# Reading a minibinder's interface with a bacterial deaminase

The starting design is a helical minibinder of 91 residues, modelled against a bacterial 2-iminobutanoate/2-iminopropanoate deaminase. Its second and third helices lie against a target helix, while the loop between them crosses that helix's end.

Target sequence: MPRSVVSDPAAPEPVGPYSHAASGSGALLHLSGQTPIDPATQRLVEGDVEVQTRQVFANLGSVLAAAGRGFDDVVKVNVYLTDMADFAAMNAVYATMFTAPYPARTTVAVAGLPLGARVEIELIAGEHG

Starting design: SMTDEEVREGLARLGDRMGSEPRQRAHVRRAAERVPNTPSALINMLMVIDLFVEDPRKRRIVQGEIARLRAIRDDAEFRRALAAFLREQNA

The predicted pose of the binder on its target:
């Protein structure tokens, strides 16, 4: 089910794969944030932020699938980094996960993440219609 | 047509063929075991597989199927297309 989005030409243009606002239909599914933990070992995956971001999306994808949803149902993404220098590497993976019209997104750097993770991502999804 | 469990096993086997490392293949297999047979969840599982594909030729195969399935609105047509793909790739 496609997202509905708002685009406001009076607002700053998006500089990435996100929309000014996005909505879906039905009840919202709030996903807990995921860190790049390998579910088989219960430890953070080894690797750079690109590797960590791929694992985070794989974890989120598994939860979405178990709920009968997909990345196409996502309306909001919150990205948490420990260092904004990692933004480009994170965003390169992120851009492969969504197609226009994009979810809304917030990306911030935080003082720290669990287990020393460099990235954590949480999603809100609508219902598949 | 495939049963729900045949689709789940087909996705797990696809992940085994497409994934680059044993831990990534194991991740896909565990996720596939529980996937509901809804179009959103099934496309989503292919996207999870795609996250772990390093070979560009294999990636194009998986991405092509994702794009094809996104264009199918009819449930019966969707299920036939996915089943045919899984049979072809896992043959």
């Amino acid at each position: 089910m496609p997202r509905s989005v708002v685009s406001d030409p009076a607002a700053p243009e998006p500089v990435g794969p996100y929309s000014h606002a996005a909505s879906g239909s039905g009840a919202l599914l709030h996903l807990s944030g995921q860190t790049p933990i390998d579910p088989a070992t219960q430890r953070l995956v080894e690797g750079d932020v690109e590797v960590q971001t791929r694992q985070v999306f794989a974890n989120l994808g598994s939860v979405l699938a178990a709920a009968g949803r997909g990345f196409d149902d996502v309306v909001k993404v919150n990205v948490y980094l420990t260092d904004m220098a990692d933004f480009a590497a994170m965003n390169a993976v992120y851009a492969t996960m969504f197609t226009a019209p994009y979810p809304a997104r917030t990306t911030v750097a935080v003082a720290g993440l669990p287990l020393g993770a460099r990235v954590e991502i949480e999603l809100i999804a609508g219902e598949h219609g | 047509s495939m049963t729900d469990e045949e689709v789940r096993e087909g996705l797990a086997r696809l992940g085994d063929r497409m994934g680059s490392e044993p831990r990534q293949r194991a991740h896909v297999r565990r996720a596939a075991e529980r996937v509901p047979n809804t179009p959103s969840a099934l496309i989503n599982m292919l996207m999870v597989i795609d996250l772990f594909v390093e070979d560009p030729r294999k990636r194009r195969i998986v991405q092509g199927e994702i794009a094809r399935l996104r264009a199918i609105r009819d449930d019966a047509e969707f299920r036939r297309a996915l089943a045919a793909f899984l049979r072809e790739q896992n043959a």

Nothing here is measured in a lab: every structure and every outcome is computed. Each variant makes one replacement in the binder and is compared with the incumbent, the best design so far.

## Around the binder's loop

Ala31, in the binder's helix 2, touches target Ser62. Does p.Ala31Val hurt binding? No, predicted binding is essentially unchanged, so the incumbent stays. Valine keeps that contact. Binder Arg23 trades a contact with target Val45 for a salt bridge to Asp38, and binder His27 loses some hydrogen bonding, changes that may offset each other.

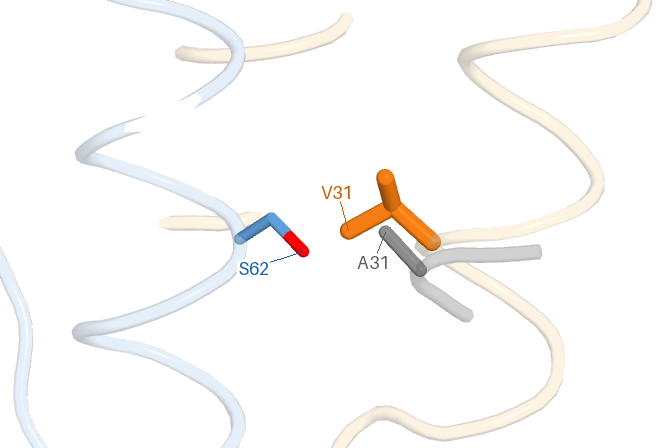
The p.Ala31Val replacement beside target Ser62, with the old side chain gray, the new one orange and target residues blue. Here and below, any dashes link polar atoms that lie close in one sampled model; the text counts only contacts that most of the models share.

Ala41, early in helix 3, rests against target Ala65 and Gly68. Does binding get worse or better with p.Ala41Lys? Much worse, by prediction. The model cannot place this variant reliably, perhaps because a long side chain has no room where a methyl group sat.

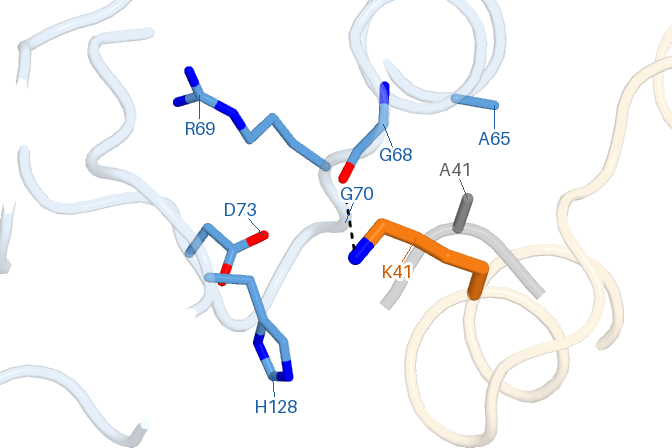
The p.Ala41Lys replacement near target Ala65, Gly68 and Arg69.

Pro36, in the binder's loop, touches target Ala65, Ala66 and Gly68. Would p.Pro36Glu weaken or strengthen the grip? It is predicted to strengthen it greatly, and this variant becomes the incumbent. Glu36 still touches Ala66 and Gly68 and forms a backbone-to-backbone hydrogen bond with Ala65, while binder Thr38 gains contact with target His128. Proline lacks a backbone NH, so supplying one may matter more than adding charge.

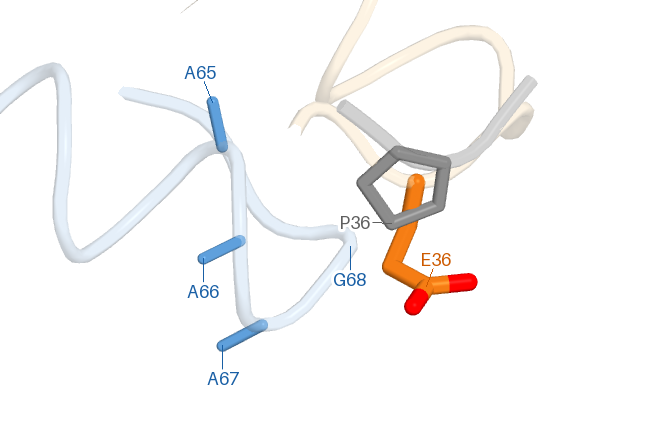
The p.Pro36Glu replacement beside target Ala65, Ala66 and Gly68.

With Glu36 in place, binder Ala41 still meets target Ala65 and Gly68. Does p.Ala41Lys now bind more tightly or more loosely than the incumbent? Far more loosely, the model predicts. Again no dependable arrangement emerges, suggesting that the altered loop makes no room for lysine.

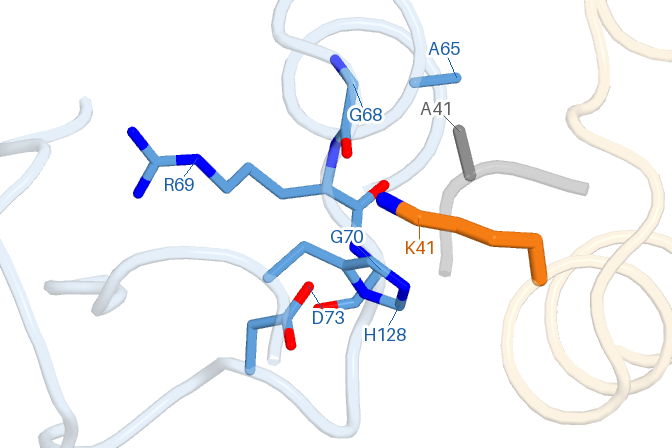
The p.Ala41Lys replacement near target Ala65, Gly68 and Gly70.

## Along helix 3

Binder Val48 lies against target Gly61. Does p.Val48Ala hurt binding? Yes, the predicted loss is large, and the binder's placement becomes uncertain. Glycine has no side chain to offer, so valine probably supplies bulk that alanine cannot.

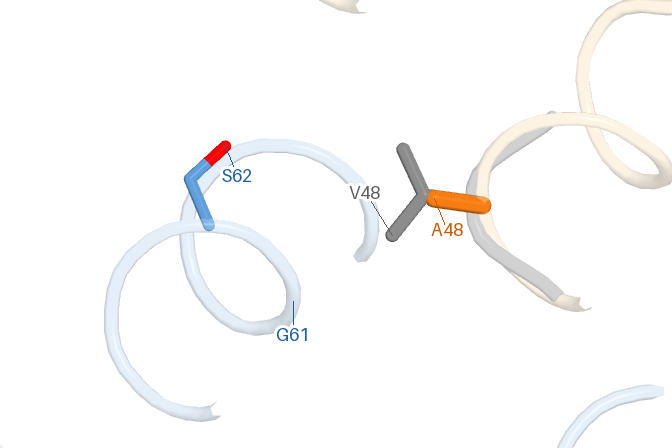
The p.Val48Ala variant laid onto the earlier design's pose, near target Gly61 and Ser62.

Binder Ser40 touches target Arg69 and His128 and hydrogen-bonds to Asp73. Is binding worse or better with p.Ser40Trp? Worse, according to the prediction. Tryptophan keeps the Arg69 and His128 contacts but drops the bond to Asp73, and binder Thr38 loses His128. A small hydroxyl seems to suit this polar corner better than a large ring.

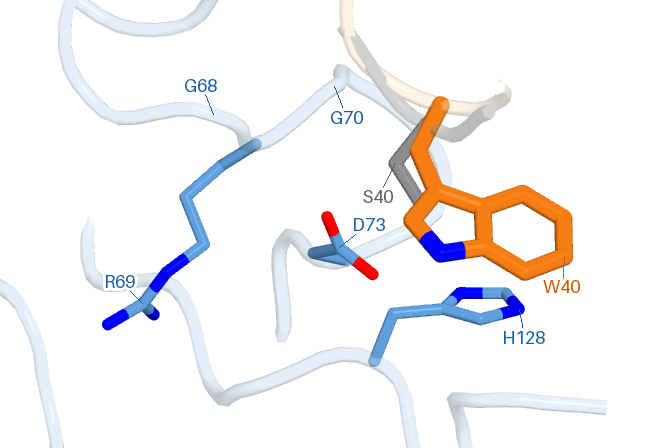
The p.Ser40Trp replacement among target Arg69, Asp73 and His128.

Binder Met45 rests on target Ala65. Does p.Met45Lys weaken or strengthen the grip? The modelled grip weakens sharply, with no trustworthy geometry for the complex. The two side chains are similar in length, so the likely trouble is putting a charge against a nonpolar surface.

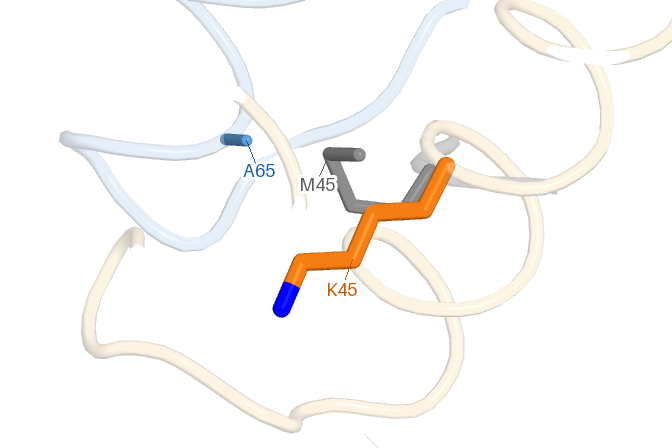
The p.Met45Lys replacement beside target Ala65.

Binder Asn44 hydrogen-bonds to the backbone of target Gly61 and Phe71 and nestles against Gly70 and Phe71. Would p.Asn44Glu bind more tightly or more loosely? Much more loosely in the prediction, which settles on no reliable docking. Glutamate is longer, charged and unable to donate side-chain hydrogen bonds, probably a poor match for a snug site lined with backbone.

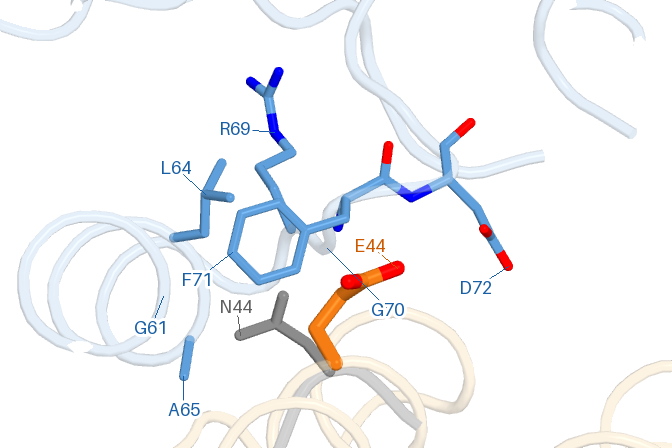
The p.Asn44Glu variant laid onto the earlier design's pose, near target Gly61, Gly70 and Phe71.

Binder Ala41 sits against target Ala65 and Gly68. Does the uncharged replacement p.Ala41Met hurt binding? Yes, computed binding falls steeply. Methionine keeps both contacts and reaches Arg69, but binder His27 loses its hydrogen bonds to target Gln55 and Ala58 and its contact with Asn59. Extra bulk may shift the binder, with effects well beyond the replaced residue.

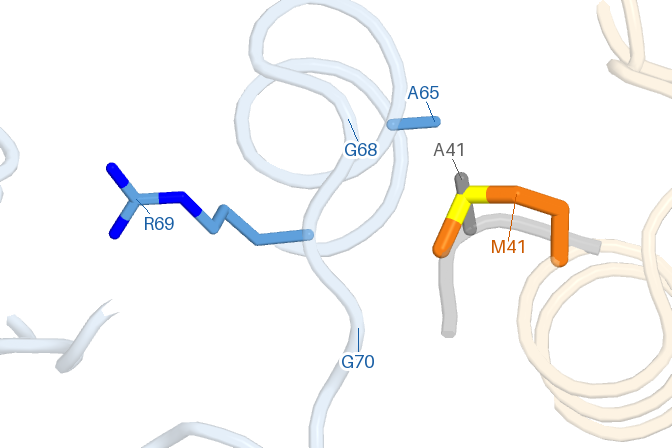
The p.Ala41Met replacement beside target Ala65, Gly68 and Arg69.

## Across helices 2 and 3

His27, in the binder's helix 2, touches target Pro39, Ala58 and Asn59 and hydrogen-bonds to Gln55, Ser62 and the Ala58 backbone. Does binding get worse or better with p.His27Ala? It is expected to get worse. Alanine retains only Pro39, so it is presumably too small to span this patch.

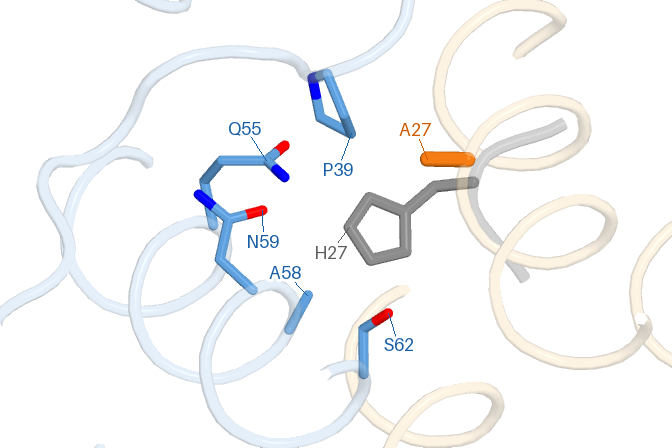
The p.His27Ala replacement near target Pro39, Gln55, Ala58, Asn59 and Ser62.

Ile43, in helix 3, just grazes target Asp72. Does p.Ile43Thr weaken or strengthen the grip? Neither, as modelled, and the incumbent stays. Threonine makes no lasting target contact, and binder Thr38 loses His128. Position 43 appears too peripheral to matter much.

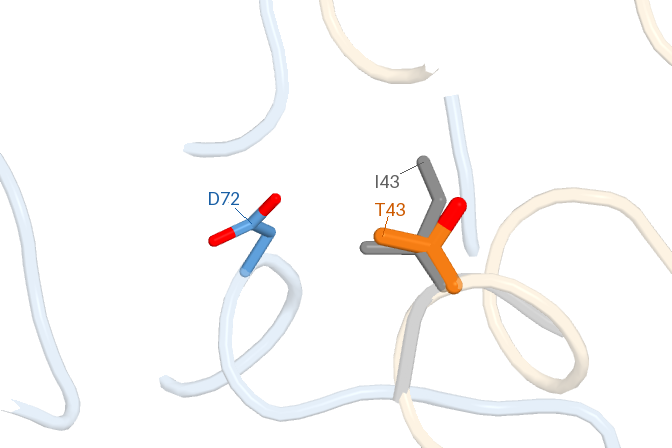
The p.Ile43Thr replacement near target Asp72.

Binder Asn44 lies against target Gly70 and Phe71, bonded to the backbone of Gly61 and Phe71. Would p.Asn44Thr bind more tightly or more loosely? Far more tightly, the model predicts, making this the new incumbent. Threonine keeps the Gly70 and Phe71 contacts and the bond to Phe71, and now presses against Gly61 instead of bonding to it. Unlike glutamate, it is compact and neutral, and its pairing of a hydroxyl with a methyl probably fits the site more closely.

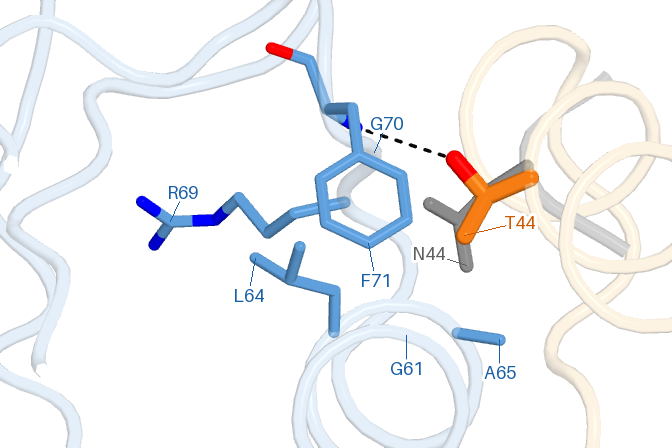
The p.Asn44Thr replacement among target Gly61, Gly70 and Phe71.

Leu51, farther along helix 3, touches target Arg54, Phe57, Ala58 and Met97. Does p.Leu51Val hurt binding? No, the prediction is about the same, so leucine stays. Valine keeps Arg54 and Ala58 and gains a backbone hydrogen bond to Arg54, but misses Phe57 and Met97, while binder Thr38 loses His128. The new bond may compensate for the shorter reach.

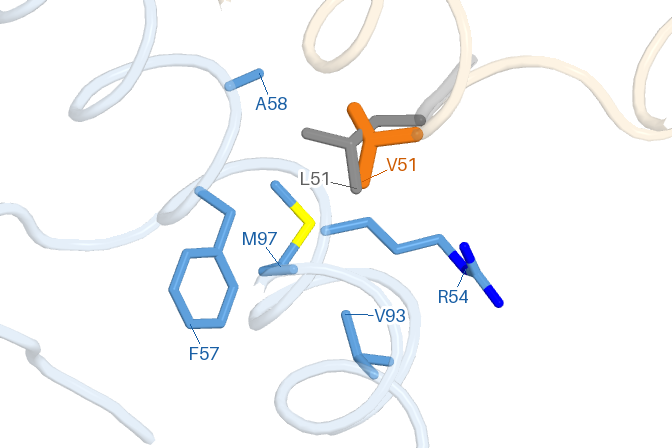
The p.Leu51Val replacement near target Arg54, Phe57, Ala58 and Met97.

## Facing the target helix

In the incumbent, which carries Glu36 and Thr44, Ala41 still touches target Ala65 and Gly68. Is binding worse or better with p.Ala41Asp? Far worse, by prediction. Aspartate keeps those contacts and bonds to the backbone of target Arg69, and binder Ser40 gains a bond to that of Gly70. However, binder Val35 and Glu36 lose their hold on target Ala65, and Thr38 loses its bond to Gly68. Even this short side chain seems to pry the loop away.

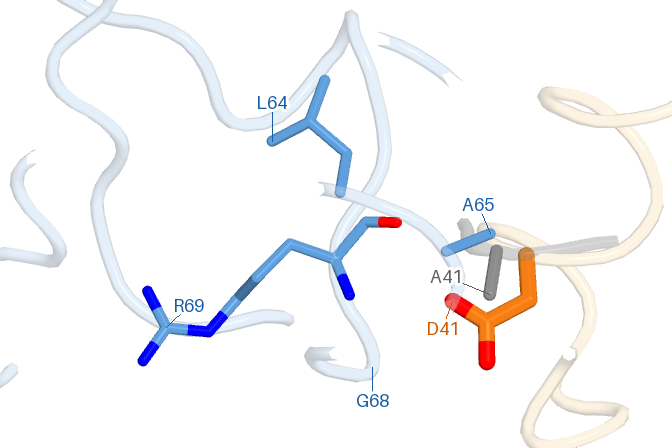
The p.Ala41Asp replacement beside target Ala65, Gly68 and Arg69.

Binder Val48 now touches target Ala58 as well as Gly61. Would p.Val48Trp weaken or strengthen the grip? It is predicted to weaken it severely, leaving the binder without a well-defined placement. Taken with the alanine variant, this suggests a space that needs filling but cannot hold a large ring.

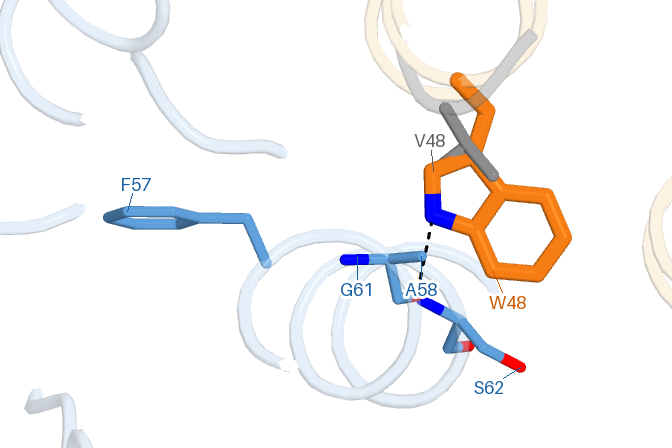
The p.Val48Trp replacement near target Ala58 and Gly61.

At binder position 41, alanine meets target Ala65 and Gly68. Does p.Ala41Gln bind more tightly or more loosely than the incumbent? Much more loosely, as computed. Glutamine touches only Gly68, binder Val35 leaves target Ala65, and Glu36 loses both its backbone bond and its Gly68 contact. Positive, negative, nonpolar and neutral polar replacements all fare badly here, which points to size as the shared problem.

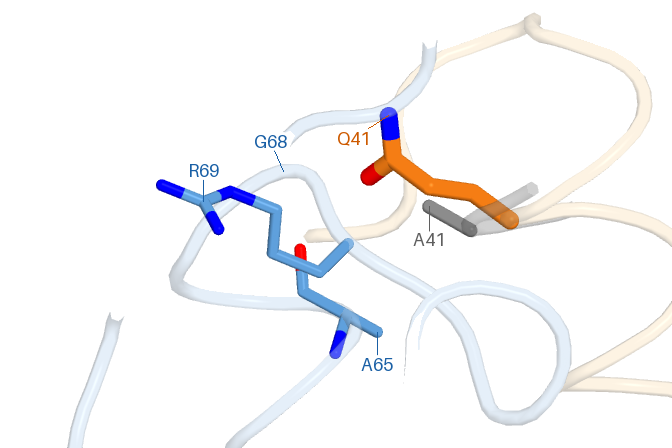
The p.Ala41Gln replacement near target Ala65, Gly68 and Arg69.

Binder His27 lies against target Pro39, Ala58 and Asn59 and hydrogen-bonds to Gln55 and Ser62. Does p.His27Phe hurt binding? No, it is predicted to help, and the variant becomes the incumbent. Phenylalanine keeps Pro39, Ala58 and Asn59 without the hydrogen bonds, while binder Arg30 and Thr38 lose contact with target Ala40 and His128, respectively. The contacts alone do not explain the gain. Given the alanine result, a ring covering this patch may matter more than polar bonding.

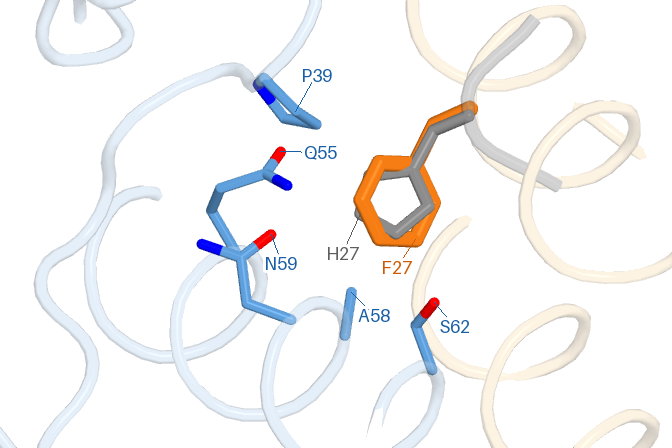
The p.His27Phe replacement among target Pro39, Gln55, Ala58, Asn59 and Ser62.

## What the target asks of a binder

The best design carries p.Pro36Glu, p.Asn44Thr and p.His27Phe. Its interface is modelled with confidence, and its predicted binding is far better than that of the starting design.

Final design: SMTDEEVREGLARLGDRMGSEPRQRAFVRRAAERVENTPSALITMLMVIDLFVEDPRKRRIVQGEIARLRAIRDDAEFRRALAAFLREQNA

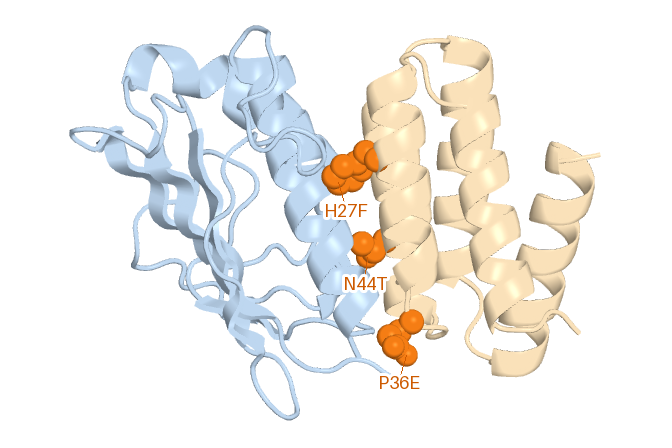
The whole final complex, with the target pale blue, the binder pale orange and side chains that differ from the start as orange spheres.

The predictions favor a close fit against the target's small residues Ala58, Gly61, Ala65 and Gly68. On the binder's helix 3, that means tiny Ala41, compact and neutral Thr44, medium-sized Val48 and nonpolar Met45, with Ser40 offering a hydroxyl to target Asp73. They also favor a backbone at binder position 36 that can hydrogen-bond to target Ala65, and an aromatic ring at 27 over target Pro39, Ala58 and Asn59. Binder positions 31, 43 and 51 tolerate the modest changes tried.

On these predictions, a binder should avoid anything larger than alanine at 41, glutamate at 44, lysine at 45, tryptophan at 40 or 48, and shrinking 27 or 48 to alanine.